# Side-chain replacements in a minibinder against a DUF4304 protein

The target is a DUF4304 domain-containing protein from Flavobacterium. Its binding site is largely helical, with aromatic and aliphatic side chains bordered by polar residues, loops and a short stretch of strand.

Target sequence: MEYLNNSIYGNESLSKIIDNLRDWNFETLDGIGFCRKHDKYSFIELKVYHLSHYPEKDKIENHYSYYSYLDWKVDTNQFPLDYYEYGKEELIKYAEFITNWFSSIKGEKINLVFEINFAGYAPADTWGRGAAGQALLNAIVSCFDKDLYKIGMERKERDHPLENGIYQSVYSPRRI

The binder has 68 residues and meets this site with two helices.

Starting sequence: HLRPLTDEEVVELVRAFAAKFEQILAGFLQIQRAGAEGEEADRRTEELEDQFRELVDAFEREKRRMQQ

All structures and binding changes described here are computational predictions rather than experimental observations. Each candidate is built on the best design so far and compared with it, and its replacements are carried forward only if it ranks higher.

## Helix 2 contacts and the interface rim

D42G/F59I ranks far worse than the starting design. In helix 2, binder D42 lies against target K37 and H38 and hydrogen-bonds to the H38 backbone, whereas glycine only grazes K37. Binder I59 still meets target F97, as the phenylalanine does. The lost hydrogen bond, the flexibility of glycine and the smaller side chain at 59 may all contribute, but their effects cannot be separated.

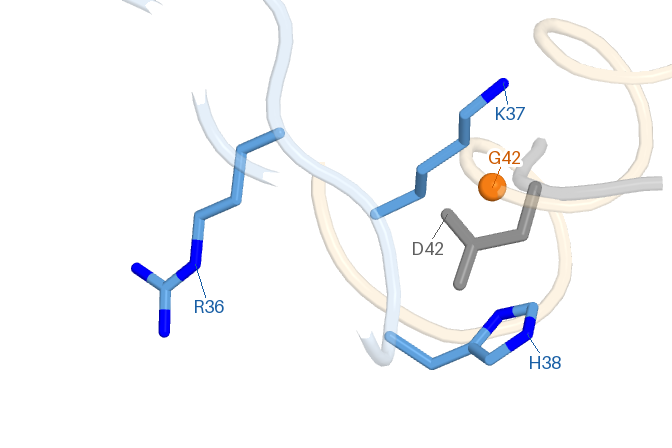
Binder D42G is shown with target R36, K37 and H38, with the old side chain in gray, the new residue in orange and the target residues in blue. In every panel, a dashed line is a polar contact in that particular model; the text counts only contacts that most of the models share.

R44V leaves predicted affinity about the same. The arginine, in binder helix 2, has no lasting contact with the target, while valine reaches target M1 and Y3. This added contact at the target's N-terminus appears to be worth little.

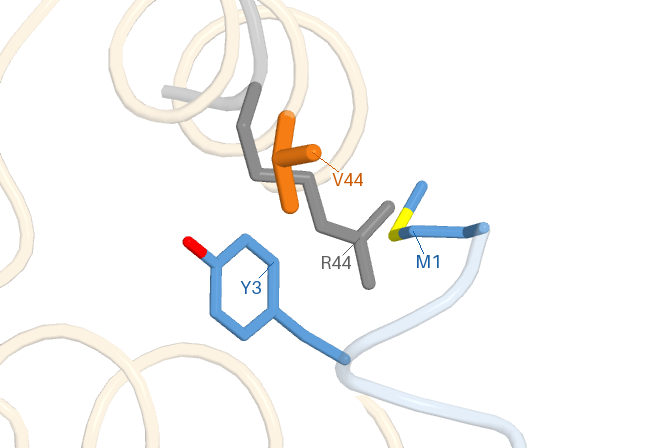
Binder R44V is shown beside target M1 and Y3.

The predicted effect of V11Y is neutral. Binder V11, in helix 1, only brushes target S104, and tyrosine finds no consistent partner. A larger ring presumably offers nothing unless it settles against a surface.

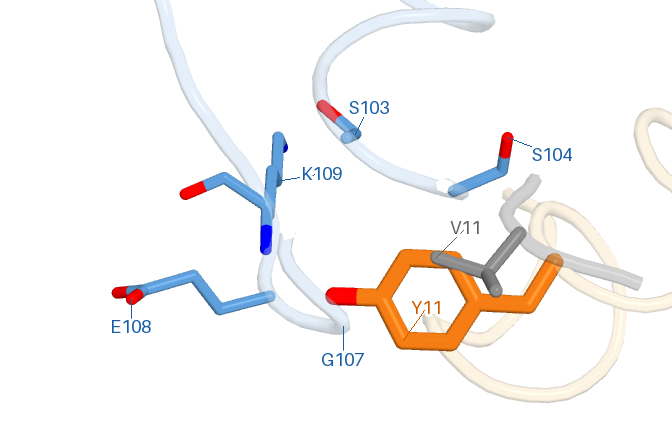
Binder V11Y appears with target S103, S104, G107, E108 and K109.

## The hydrophobic face around target W101 and F97

With L25F, predicted affinity is much lower. Binder L25 projects from helix 1 among target L14, W101 and V141. Phenylalanine keeps these neighbors and adds target L137, so the contacts alone do not explain the drop. One possibility is that a rigid, flat ring fits this space less comfortably than a branched aliphatic chain.

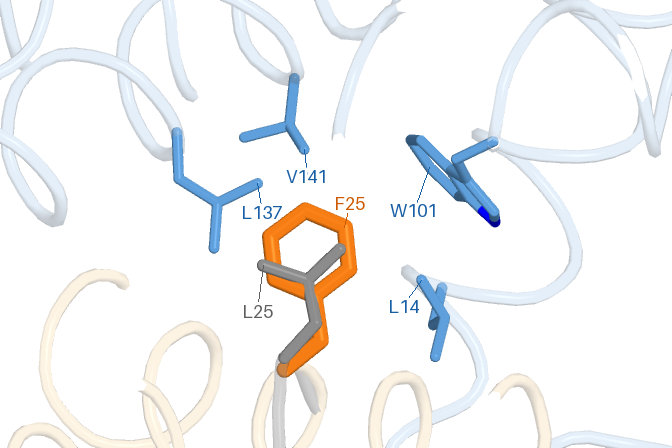
Binder L25F is shown among target L14, W101, L137 and V141.

E40P/F59L ranks lower. Binder position 40 loses a marginal contact with target Y3, while L59 remains against target F97. Proline may disturb the beginning of helix 2, and leucine may cover the target ring less well than phenylalanine does. The latter would agree with the candidate containing F59I, although neither isolates position 59.

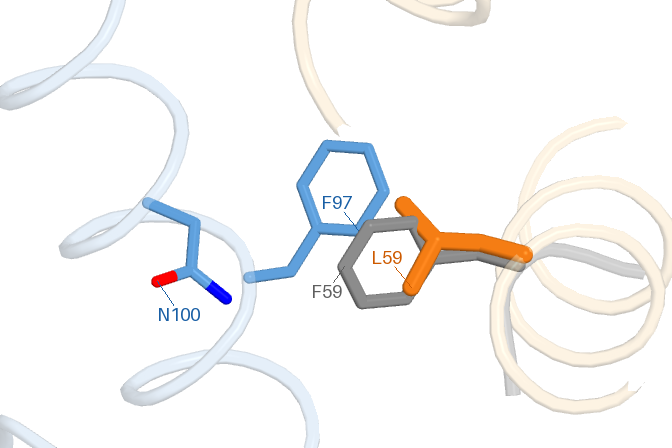
Binder F59L is shown next to target F97 and N100.

## The polar edge near target K37 and the end of helix 1

E40D has essentially no effect on the ranking. Binder E40 skims target Y3, and the shorter aspartate keeps the charge without holding any contact. The reach of this side chain seems unimportant here.

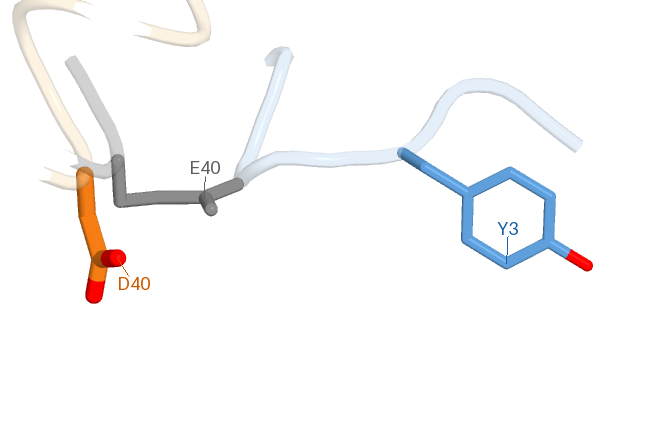
Binder E40D appears with target Y3.

Predicted affinity is also little changed by E49A. Binder E49, in helix 2, forms a salt bridge with target K37, whereas alanine makes only faint contact with target K37 and Q134. The ion pair may yield little net benefit, since charged groups give up favorable interactions with water in order to pair.

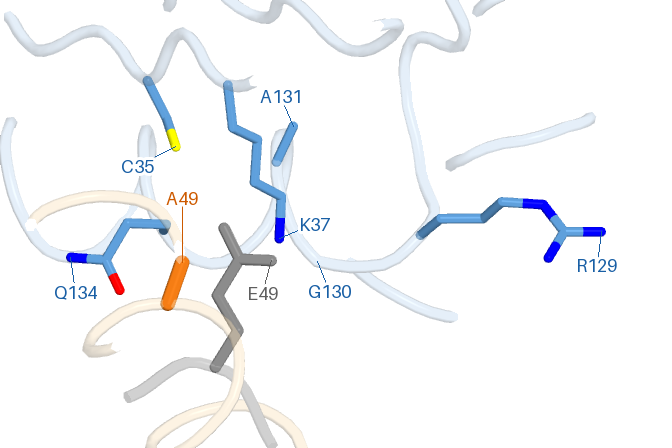
Binder E49A is shown with nearby target residues, including K37, G130 and Q134.

R33L/E46D ranks better and becomes the best design so far. Near the end of helix 1, binder R33 hydrogen-bonds to target S13, pairs with D145 and touches L148. Leucine gives up the polar bonds and rests against target Y9, D147 and L148. In helix 2, binder D46 retains a hydrogen bond to target H38 and forms a salt bridge with K37, which E46 merely lies against. The gain could come from nonpolar burial at 33, a better placed carboxylate at 46, or both.

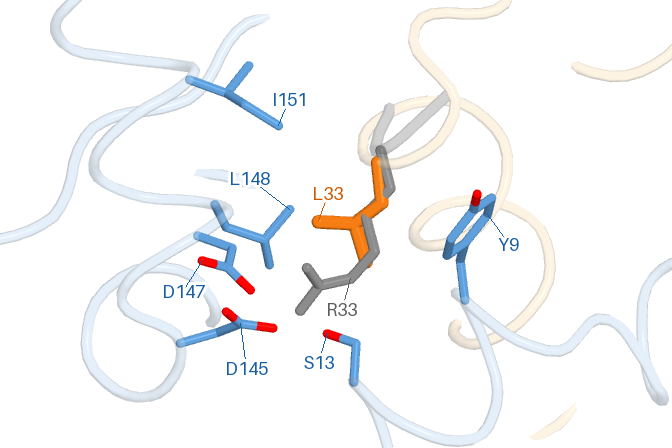
Binder R33L is shown with target Y9, S13, D145, D147, L148 and I151.

The predicted effect of E49Q on this new background is positive, and the replacement is kept. Binder Q49 stays against target K37 and G130 but exchanges the salt bridge for hydrogen bonds to K37 and Q134. With binder D46 now pairing with that lysine, a neutral amide that both donates and accepts hydrogen bonds may suit the site better than another carboxylate. The earlier tolerance of alanine also suggests that the charge is dispensable.

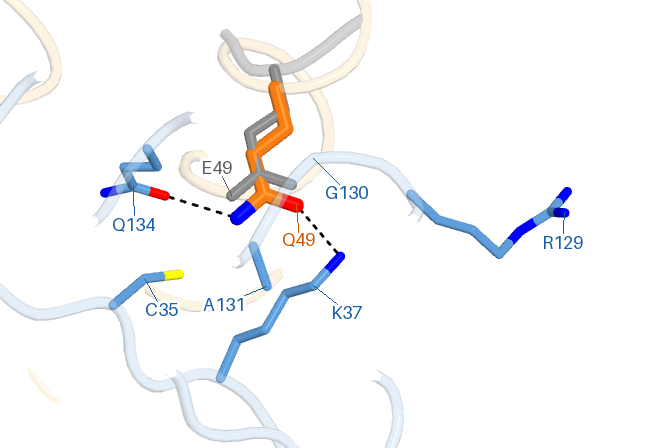
Binder E49Q appears among target residues that include K37, G130 and Q134.

## The aromatic patch at target Y94 and the surrounding rim

F28V/F52E lowers predicted affinity. In helix 1, binder V28 keeps the phenylalanine's contact with target Q134 but loses L137. In helix 2, binder F52 sits against target Y94, F97 and L137; glutamate hydrogen-bonds to Y94 and Q134 but leaves F97 and L137. The new bonds probably fail to repay the lost nonpolar packing and the cost of placing a charge there, though either replacement could be responsible.

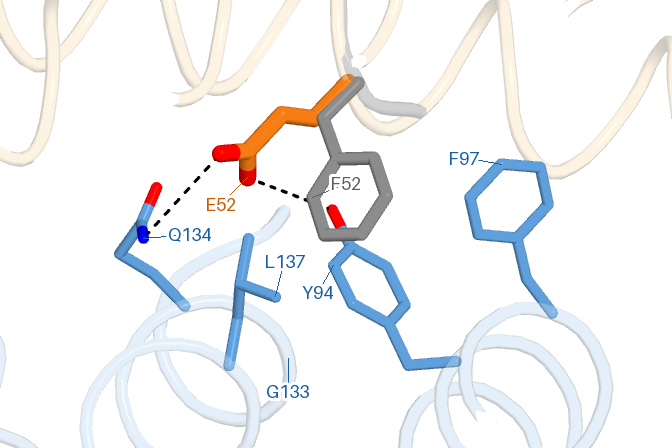
Binder F52E is shown with target Y94, F97, G133, Q134 and L137.

Q30E/Q32E ranks about level with the best design so far. Late in helix 1, binder E30 retains hydrogen bonds to the backbone of target Y9 and G10 but loses those to N6 and I8. Binder position 32 trades contact with target F34 and L148 for a salt bridge with R155. These gains and losses may offset one another.

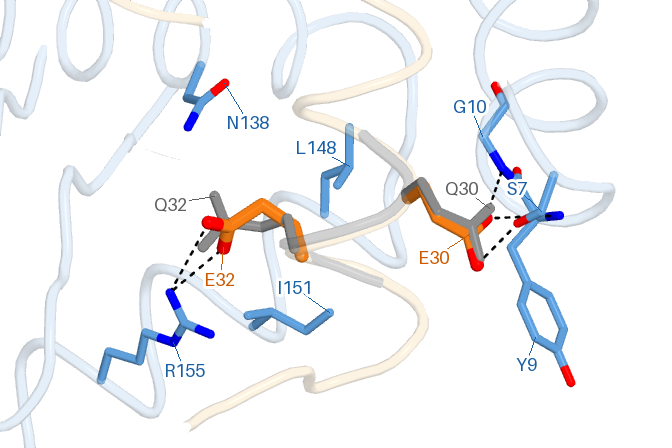
Binder Q30E/Q32E is shown with target residues including Y9, G10, L148 and R155.

L5M/F52Y produces no clear shift in predicted affinity. In the binder's N-terminal loop, position 5 swaps a glancing contact with target Y67 for one with Y66. Binder Y52 remains against target Y94 and L137, though no longer F97. Keeping an aromatic ring may be why this candidate is tolerated while the one containing F52E is penalized.

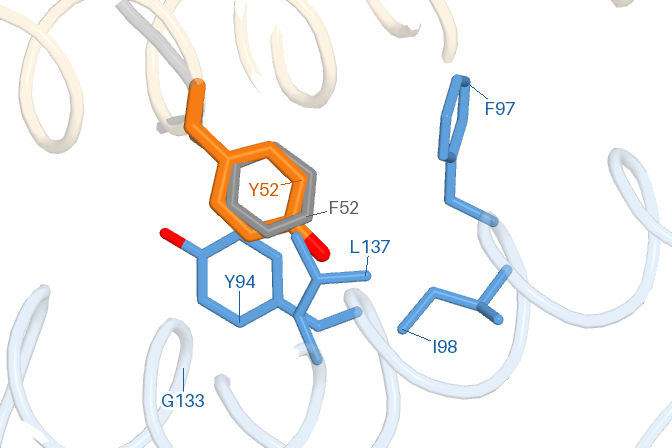
Binder F52Y appears with target Y94, F97, I98, G133 and L137.

For A36I, the ranking is about unchanged. In the loop between the binder's helices, alanine lightly touches target L4, and isoleucine leans on target Y3. As with R44V, extra nonpolar contact near the target's N-terminus brings no evident benefit.

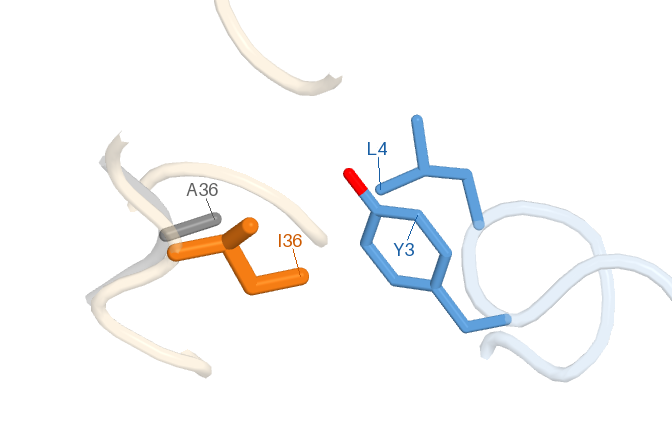
Binder A36I is shown beside target Y3 and L4.

## Helix 1 along target F97 to K109

V14G/F21W ranks higher, and both replacements are carried forward. Binder W21 keeps the phenylalanine's contacts with target F97, W101 and L137 and extends to I98. Glycine at binder position 14 largely gives up the valine's contacts with target N100, W101 and S104, while nearby binder V10 gains target K109 and binder V11 gains target S103 and G107. The larger indole plausibly fills the hydrophobic site more fully, and glycine may let helix 1 settle closer. Neither replacement is tested alone.

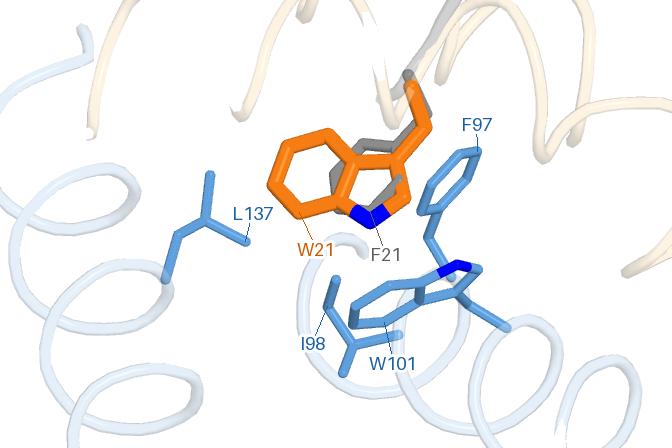
Binder F21W is shown among target F97, I98, W101 and L137.

R15Q is neutral in its predicted effect. Both arginine and glutamine at this binder position lie against target S104, which suggests that the contact does not require a positive charge.

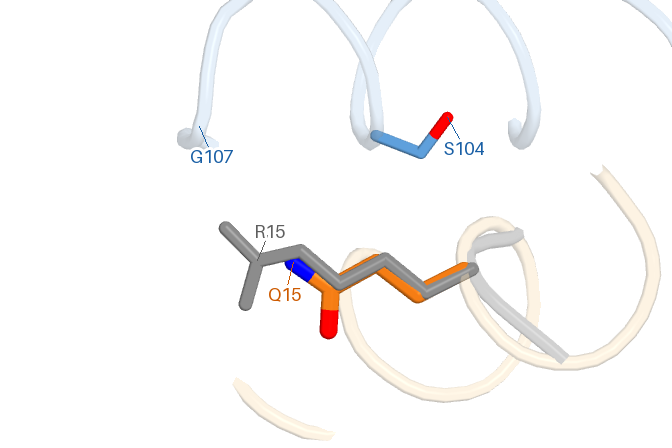
Binder R15Q appears with target S104 and G107.

The predicted effect of D7N/L25Q is negative. Binder N7 still touches target K109 but cannot form the aspartate's salt bridge. Binder Q25 stays beside target L14 and V141 and hydrogen-bonds to N138, but loses W101. A polar amide is probably a poor match for this nonpolar space, although the lost charge at position 7 may also matter.

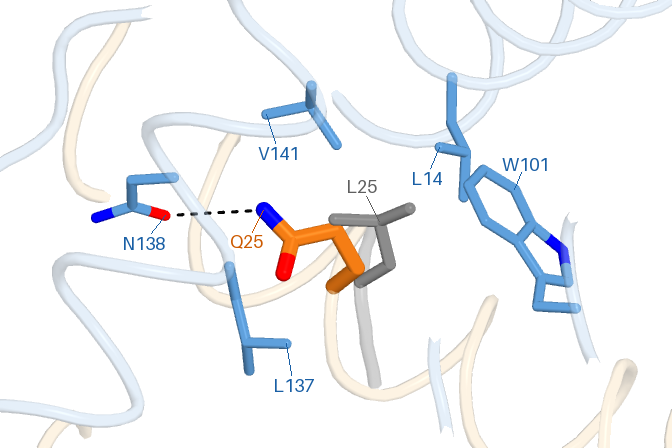
Binder L25Q is shown with target L14, W101, L137, N138 and V141.

## The complete interface

The best design overall carries V14G/F21W/R33L/E46D/E49Q. It ranks far better than the start, and its interface is predicted with confidence.

Final sequence: HLRPLTDEEVVELGRAFAAKWEQILAGFLQIQLAGAEGEEADRRTDELQDQFRELVDAFEREKRRMQQ

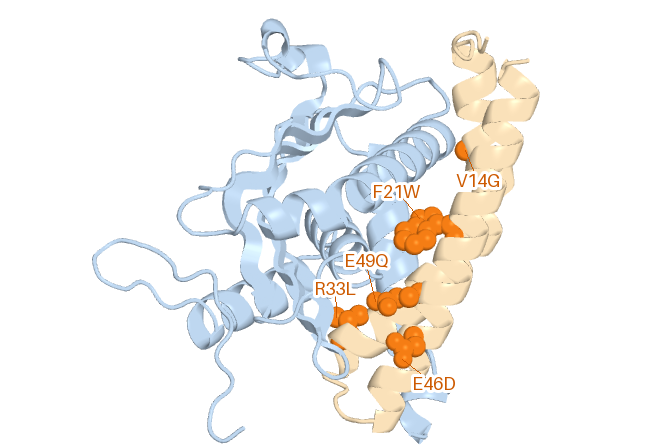
The whole final complex is shown with the target in pale blue, the binder in pale orange and the side chains that differ from the start as orange spheres.

The predictions favor a hydrophobic binder face over target L14, Y94, F97, W101, L137 and V141. It is built from a large aromatic residue at binder position 21, leucine at 25, phenylalanine or tyrosine at 52, and probably phenylalanines at 28 and 59. Tryptophan at 21 is supported only together with glycine at 14. Binder F17, E22, L29 and V56 also meet this surface, but their preferences are untested.

At the edges, the favored combination is binder L33 against target Y9 and L148, together with binder D46 beside target K37 and H38, and a neutral glutamine at binder position 49. Binder D7 and D42 are reasonable to retain, since the paired replacements that remove them rank lower. The changes tried at binder positions 11, 15, 30, 32, 36 and 44 make little difference.

The clearest thing to avoid is phenylalanine at binder position 25. With less certainty, because the evidence comes from paired replacements, the predictions also disfavor polar or charged groups at 25 and 52, smaller aliphatic side chains at 28 and 59, and proline at 40 or glycine at 42 near the beginning of helix 2.